The target is a DUF6924 domain-containing protein from Actinomycetes.

Target sequence: MDRLPEGSGAVVIRTDFTDERAWDQLRTYMDSYAPEGLLVDVRTVDDPRNQGMTTGQLRSLVPDRAEYPYLAVADSGTFASHLAARDRTLLVVDLDEEGPGEVFRAVASSLAEIDANLSLANTDFGDYVEGVGHDGVYRGLEGM

Starting nanobody, numbered sequentially along the chain: EVQLVESGGGLVQAGGSLRLSCVASGIILSRSTNAWYRQPPGNERDWVATINRKKTFYADSVKGRFTVSRDNAKNTLYLQMNSLEPEDTATYYCWDSQDDIWGQGTLVTVSS

Folding the sequences together gives this model.
Amino acid sequence: MDRLPEGSGAVVIRTDFTDERAWDQLRTYMDSYAPEGLLVDVRTVDDPRNQGMTTGQLRSLVPDRAEYPYLAVADSGTFASHLAARDRTLLVVDLDEEGPGEVFRAVASSLAEIDANLSLANTDFGDYVEGVGHDGVYRGLEGM
Amino acid sequence: EVQLVESGGGLVQAGGSLRLSCVASGIILSRSTNAWYRQPPGNERDWVATINRKKTFYADSVKGRFTVSRDNAKNTLYLQMNSLEPEDTATYYCWDSQDDIWGQGTLVTVSS
């Protein structure tokens, strides 16, 4: 398995390869994230060898955890329902070695906000965990 | 391999109680959001209850009658169901937010 890409910005790792059309739509949506004031360069890891990897296995791909405060994962939950790309969910994985190892699920439309706040340490990962709805999904201000 | 295994379902009279269990392996339930859903015969799957850290949430139809809890040492999610009604008849499923994982379900039948 290849190590994660170098550089800054969000990375989305694909672990479910059952729906290429939904993935292409999601990737196209994420390529359009460049909103005014917040530029998020989303890089994708689209390697079929990652099919079904657990969060523990994904942590082994991280060359230096200090460069990645979190990972975003397009997993089976991302593709489980018929949804528009912006509403599909990603699993967000805490890479803080001193943290409890938590995860939360977030709509793709919130990734730019999540990346900005976690990369700058403006928001603790636990605040996002607390911010999920009853269905376990964080929807940001648009979902409020 | 990740698995969720529900148990504790059965036949019970209206007004009775049951406790459902869901044992997880391959994941640690306390690191994610866990929930109970149910699918009544011939109907869609409905949300019942959620636990996230120490916070709990309930569908209006079960509030005050059902309690969701988790034993982190046993990696087990519970649903205590009291004051059961015939409308609670369903297959109950355990869910976890990692990989959107579901168990096989356990059938609860509430007779009048």
């Amino acid at each position: 398995m290849d190590r994660l890409p170098e550089g800054s910005g969000a990375v989305v790792i694909r672990t479910d390869f059952t729906d290429e059309r939904a993935w292409d739509q999601l990737r196209t949506y994420m390529d359009s994230y460049a909103p005014e004031g917040l530029l998020v360069d989303v890089r994708t890891v689209d390697d079929p060898r990652n099919q079904g990897m657990t969060t523990g296995q994904l942590r082994s791909l991280v060359p230096d955890r200090a460069e990645y405060p979190y990972l975003a994962v397009a997993d089976s939950g991302t593709f489980a329902s018929h949804l528009a790309a912006r509403d599909r969910t990603l699993l967000v994985v805490d890479l803080d070695e001193e943290g409890p190892g938590e995860v939360f699920r977030a709509v793709a439309s919130s990734l730019a906000e999540i990346d900005a706040n976690l990369s700058l340490a403006n928001t603790d990962f636990g605040d996002y965990v607390e911010g999920v709805g009853h269905d376990g999904v964080y929807r940001g201000l648009e979902g409020m | 391999e990740v698995q969720l295994v529900e148990s504790g379902g059965g036949l019970v009279q209206a007004g009775g109680s049951l406790r459902l269990s869901c044992v997880a392996s391959g994941i640690i339930l306390s690191r994610s959001t866990n929930a109970w859903y149910r699918q009544p015969p011939g109907n869609e799957r409905d949300w019942v209850a959620t636990i996230n850290r120490k916070k709990t949430f309930y569908a209006d139809s079960v509030k005050g009658r059902f309690t969701v809890s988790r034993d982190n040492a046993k990696n087990t999610l519970y649903l205590q169901m009291n004051s059961l009604e015939p409308e609670d008849t369903a297959t109950y499923y355990c869910w976890d937010s990692q990989d959107d994982i579901w168990g096989q379900g356990t059938l609860v039948t509430v007779s009048s």

All structures and binding effects described here are computed predictions, not measurements.

## Position 53

What does R53S do in CDR2? It gives a predicted gain and becomes the parent. Arg53 forms salt bridges with target Glu102 and Glu130, whereas serine simply hydrogen-bonds to Glu102. Binder Lys55 also loses its salt bridge, but Asn52 and Lys54 settle against target Val129. The smaller side chain may let the loop fit more closely.

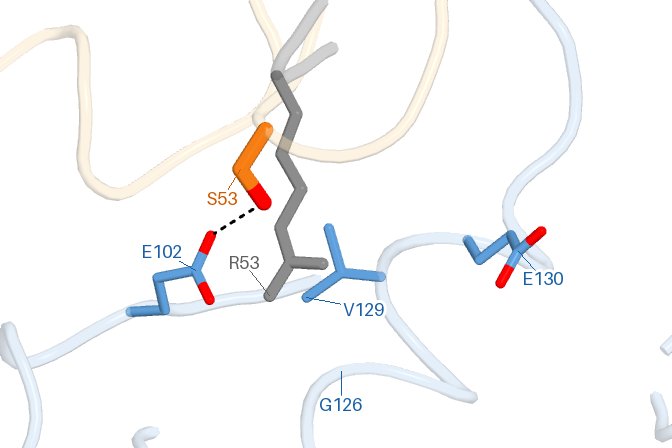
R53S near target Glu102, Val129 and Glu130, with the old side chain gray, the new one orange and target residues blue. These views use one predicted model apiece and draw its polar contacts as dashes; the description keeps to bonds found in a majority of the models.

## Position 97

How does S97N fare in CDR3? Computed binding is essentially unchanged, and the parent stays. Both residues hydrogen-bond to target Arg105 through their backbone, which plausibly makes this modest substitution easy to accommodate.

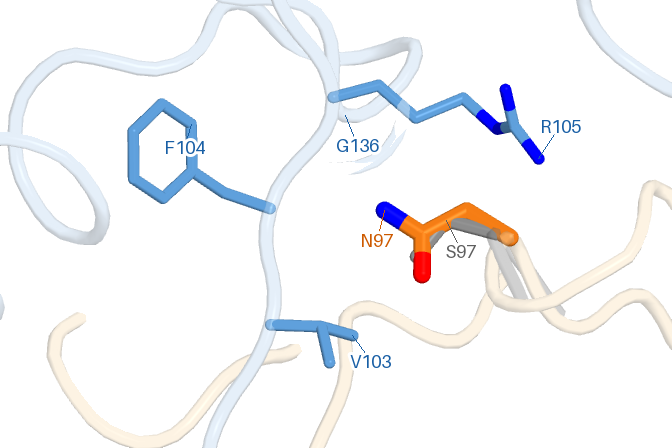
S97N beside target Val103, Phe104 and Arg105.

## Positions 33 and 97

What happens with T33F+S97Y? Predicted affinity decreases sharply. In CDR1, Phe33 extends threonine's contact with target Gly136 to Val132, His134 and Asp135. Tyr97 lies against target Leu91, Val103 and Phe104 but loses the bond to Arg105, and binder Asp99 loses its backbone bond to target Asp75. The added packing apparently cannot compensate, though neither substitution is isolated.

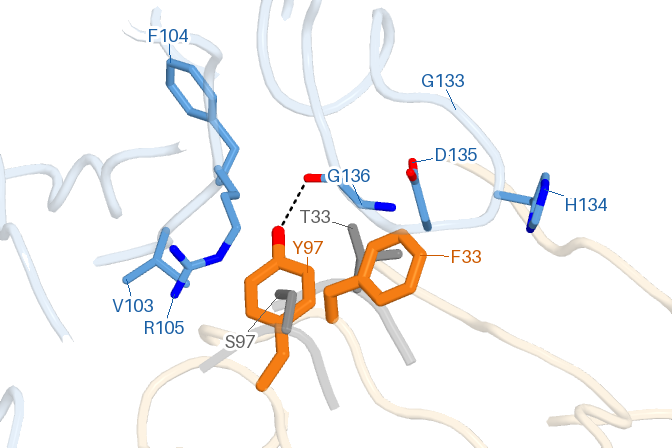
T33F+S97Y with target Val103 to Arg105 and Gly133 to Gly136.

## Charge at 97

And S97R? The predicted loss is large. Arginine gives up the backbone bond to target Arg105 and brings its own positive charge close to that residue. The pose shifts, and binder Asp99 loses its bonds to target Asp75 and Ser76. Bulk and repulsion probably both contribute.

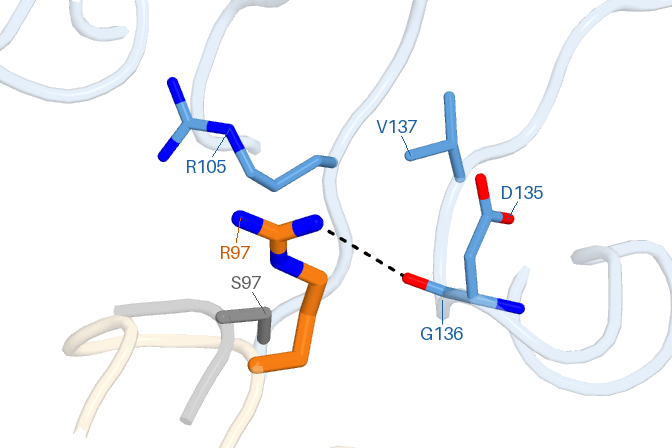
S97R near target Arg105, Asp135 and Gly136.

## Position 55

What follows from K55Y in CDR2? Computed binding drops steeply, and the mutant has no reliably placed complex. In the parent, Lys55 rests against target Glu130 and hydrogen-bonds to the backbone of Glu130 and Val132. A rigid ring may be unable to replace that flexible, charged donor.

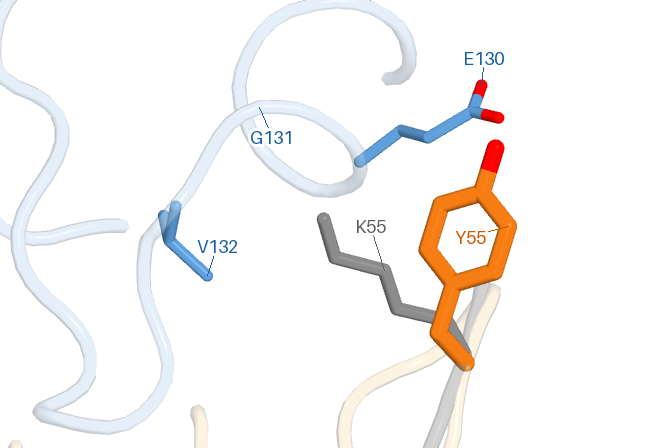
K55Y laid onto the parent's pose, beside target Glu130, Gly131 and Val132.

## Position 57

How does F57W change CDR2? The mutant is predicted to bind more tightly and becomes the parent. Phenylalanine covers target Gly133 and His134, and tryptophan reaches Val132 as well. The broader ring seems to bury more of this loop while preserving the existing fit.

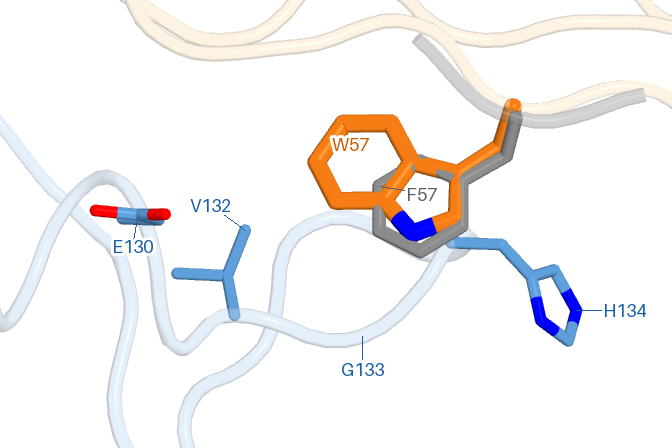
F57W with target Val132, Gly133 and His134.

## Position 100

What does D100R do in CDR3? Predicted affinity holds level, so the parent stays. Arginine keeps aspartate's contact with target Gly77 and also meets the like-charged Arg105. Binder Gln98 gains a backbone bond to that arginine, while Asp99 loses its bonds to target Asp75 and Ser76. These changes may roughly cancel.

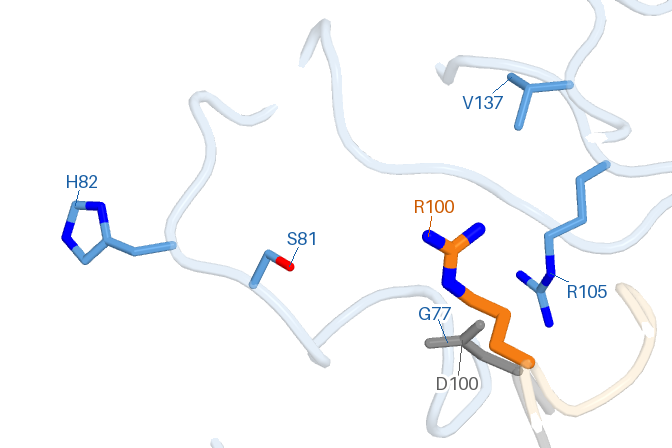
D100R near target Gly77 and Arg105.

## Positions 31 and 100

What about R31G+D100S? Computed binding goes up, and both substitutions are carried forward. In CDR1, Gly31 sheds arginine's contacts with target Pro100 and Gly101 but keeps the backbone-to-backbone bond with Val103. Ser100 trades contact with target Gly77 for a hydrogen bond to Arg105. Binder Gln98 now touches target Leu91, and Asp99 pairs its backbone with Gly77. CDR3 may be better seated, but neither substitution can take sole credit.

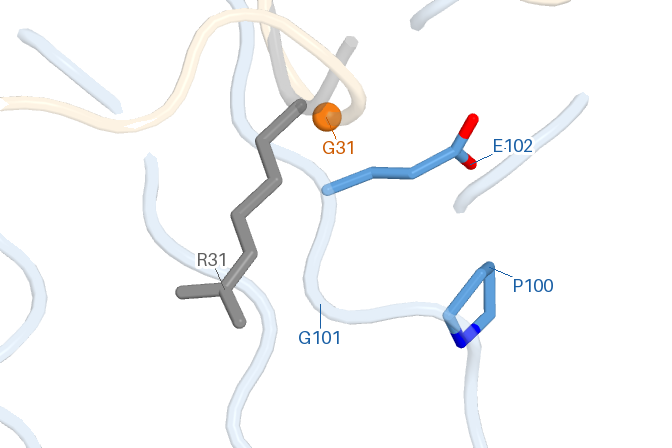
R31G beside target Pro100, Gly101 and Glu102.

## A ring at 97

How does S97F fare? It brings a large predicted loss. Phenylalanine contacts target Asp135 and Gly136 at the expense of the backbone bond to Arg105, and binder Asp99 loses its backbone bond to target Asp75. Tyrosine and arginine broke the same bonds, suggesting that bulk here displaces CDR3.

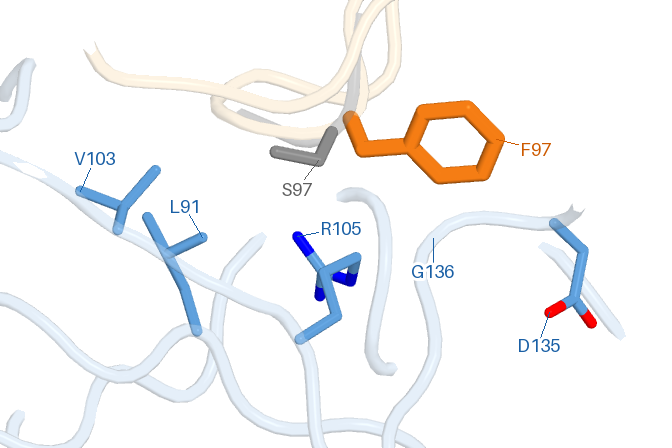
S97F among target Val103, Arg105, Asp135 and Gly136.

## Positions 97 and 99

What results from S97N+D99Y? The mutant is predicted to bind far more weakly. Asn97 retains the bond to target Arg105. Tyr99, however, leaves aspartate's network with target Asp75, Ser76 and Gly77 for contacts with Met53, Thr54 and Thr55, and binder Gln98 loses its bond to that threonine. Since S97N was neutral in an earlier parent, D99Y is the likelier cause.

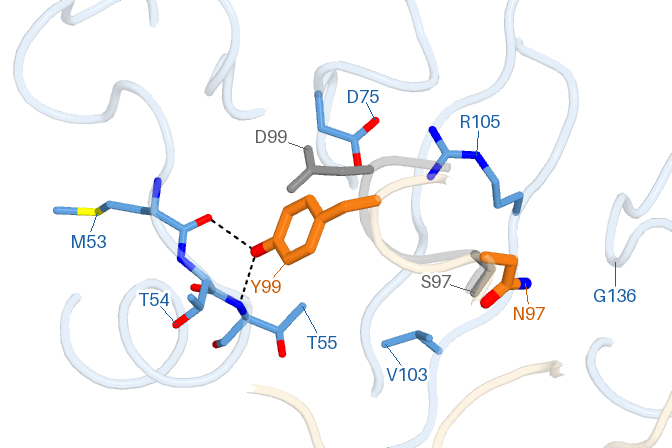
S97N+D99Y with target Met53, Thr54, Thr55, Asp75 and Arg105.

## Positions 53 and 99

What is the effect of S53T+D99E? Predicted affinity falls a long way. Thr53 preserves serine's hydrogen bond to target Glu102 and adds packing there. Glu99 keeps the negative charge but abandons target Asp75, Ser76 and Gly77, touching Thr54 instead. Its extra length is the more plausible problem, although the substitutions are not separated.

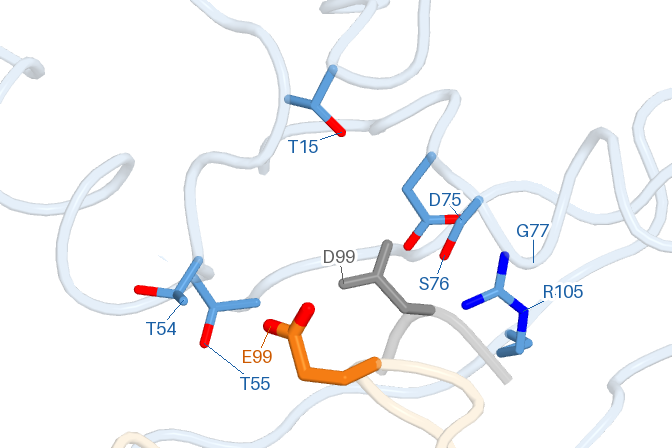
D99E near target Thr54, Asp75, Ser76 and Gly77.

## Positions 32 and 52

How does S32R+N52D behave? Computed binding goes down heavily. In the parent, CDR1 Ser32 only grazes target Val103, while CDR2 Asn52 hydrogen-bonds to the backbone of target Val129. Neither replacement holds a stable contact. The nanobody shifts, losing the bonds from its Gly31 and Thr50 to target Val103 and His134. Aspartate lacks asparagine's side-chain donor, which could matter, but Arg32 may contribute too.

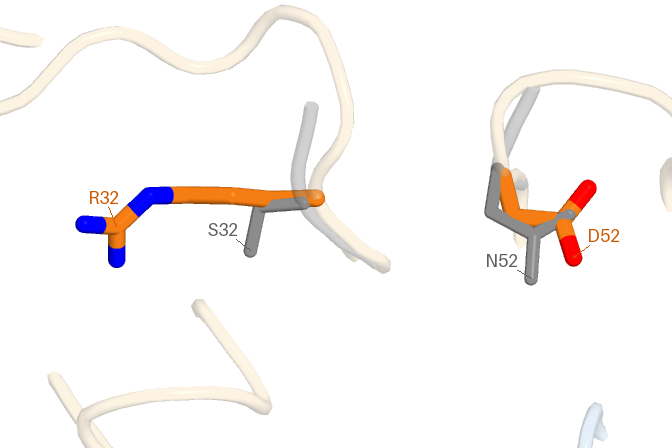
S32R+N52D with the parent laid onto the mutant's pose and no target residue near enough to draw.

## Position 31

What does G31Q change? Predicted affinity barely moves, and glycine stays. Glutamine restores contacts with target Pro100 and Gly101 like those arginine made. The backbone bond to target Val103 persists with each of these residues, so it probably matters more than the side chain.

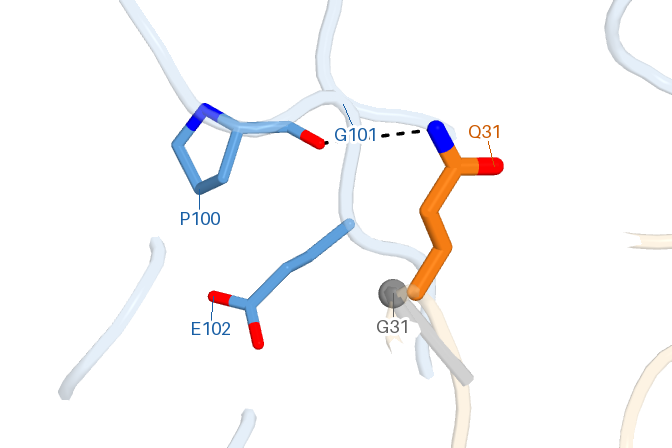
G31Q beside target Pro100, Gly101 and Glu102.

## Position 98

What happens to CDR3 with Q98L? A large predicted loss follows. Leucine still touches target Leu91 but cannot make glutamine's hydrogen bond to Thr55. Neighboring binder Asp99 also loses bonds to target Asp75 and Ser76, so the amide may help hold the loop in place.

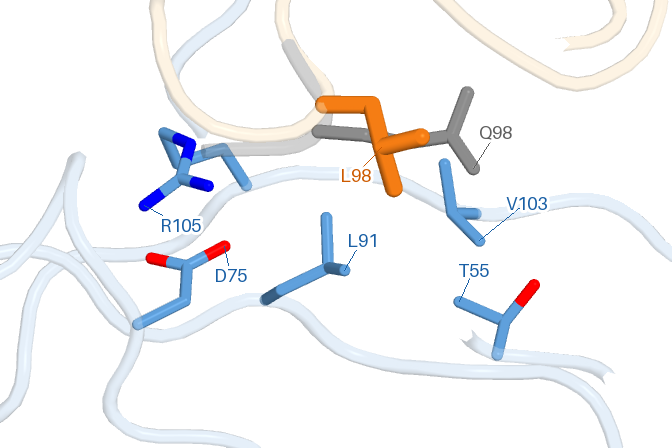
Q98L among target Thr55, Asp75 and Leu91.

## Position 99

And D99N? The mutant is predicted to bind more weakly. Although the substitution removes a negative charge close to target Asp75, the bonds to Asp75, Ser76 and Gly77 go too, leaving only faint contact with Ser76 and Arg105. Aspartate's particular geometry and hydrogen-bond acceptors seem to outweigh the repulsion.

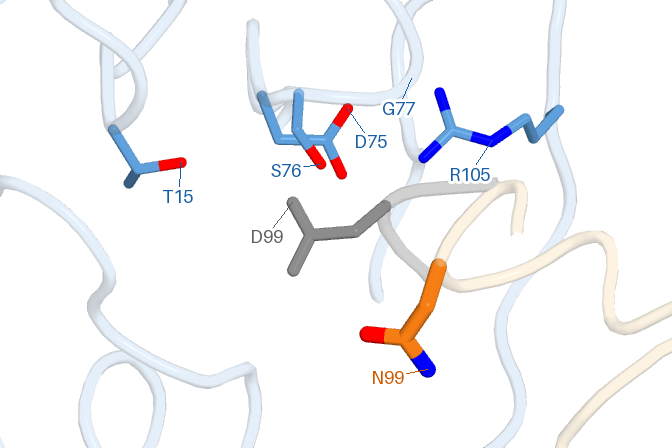
D99N near target Asp75, Ser76, Gly77 and Arg105.

## Positions 52 and 97

What comes of N52D+S97G? Predicted affinity decreases greatly, and no dependable pose emerges. In the parent, these positions bond to target Val129 and Arg105, respectively. Aspartate removes a donor and glycine may loosen CDR3. Both mutants carrying N52D fare badly, which casts suspicion on it without isolating it.

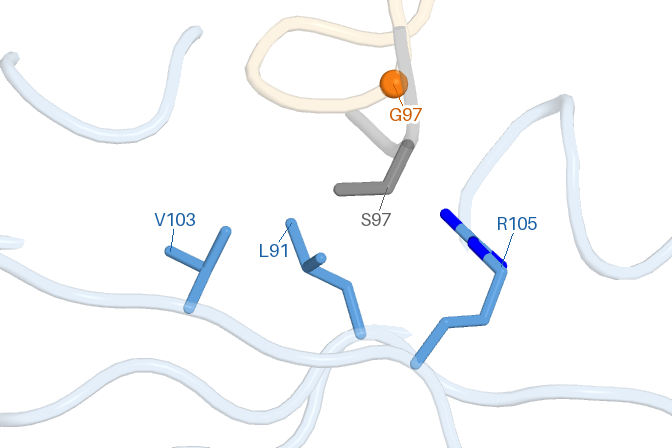
S97G with target Leu91, Val103 and Arg105.

## Positions 53 and 57

How does S53K+W57F compare? Computed binding goes down, and the parent stays. Lys53 loses serine's hydrogen bond and only brushes target Glu102, despite their opposite charges. Phe57 no longer reaches target Val132, and binder Thr33 loses contact with target Gly136. Reversing F57W probably explains some of the loss, leaving lysine's share uncertain.

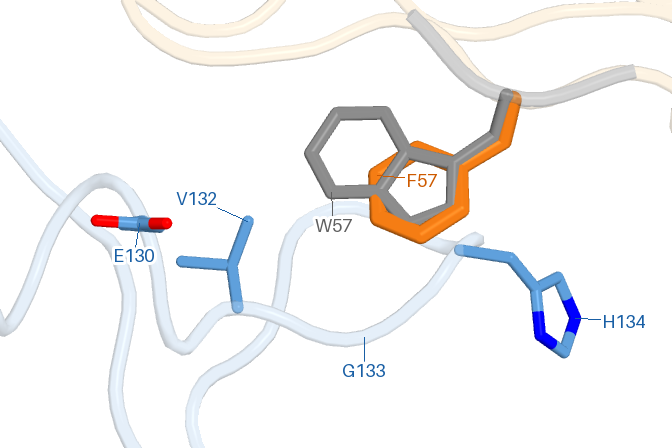
W57F beside target Val132, Gly133 and His134.

## What the predictions favor

The best design carries R31G+R53S+F57W+D100S. It is predicted to bind much more tightly than the starting nanobody, with a confidently modelled interface.

Final sequence: EVQLVESGGGLVQAGGSLRLSCVASGIILSGSTNAWYRQPPGNERDWVATINSKKTWYADSVKGRFTVSRDNAKNTLYLQMNSLEPEDTATYYCWDSQDSIWGQGTLVTVSS

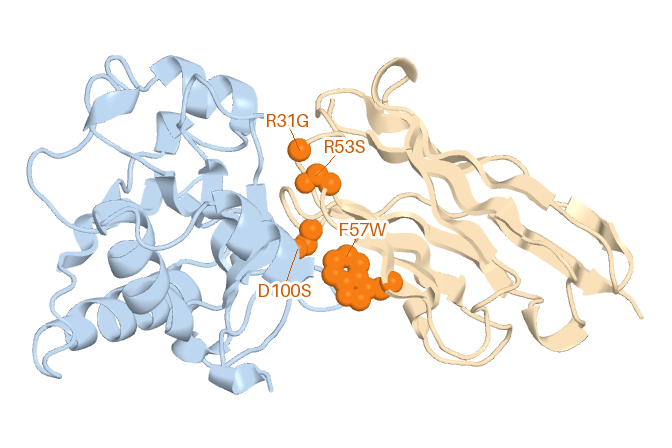
The final complex, with the target pale blue, the binder pale orange and side chains that differ from the start as orange spheres.

The predictions favor a CDR3 that keeps its hydrogen bonds. That means a small polar residue at binder position 97, whose backbone meets target Arg105, glutamine at 98 for target Thr55, and aspartate at 99 for target Asp75 to Gly77. Ser100 adds a bond to target Arg105. This position appears more tolerant, as does binder position 31, where the backbone pairs with target Val103.

In CDR2, the models favor Asn52 and Lys55 as donors to the target backbone at Val129 and Glu130, a small serine at 53 facing target Glu102, and a broad tryptophan at 57 over target Val132 to His134. Binder Trp47 and Thr50 also hold that histidine.

The predictions argue against bulk at binder position 97, leucine at 98, tyrosine at 55 and even conservative replacements of Asp99, and less certainly against aspartate at 52. Extra packing or better charge matching tends not to pay here when it costs the existing hydrogen bonds.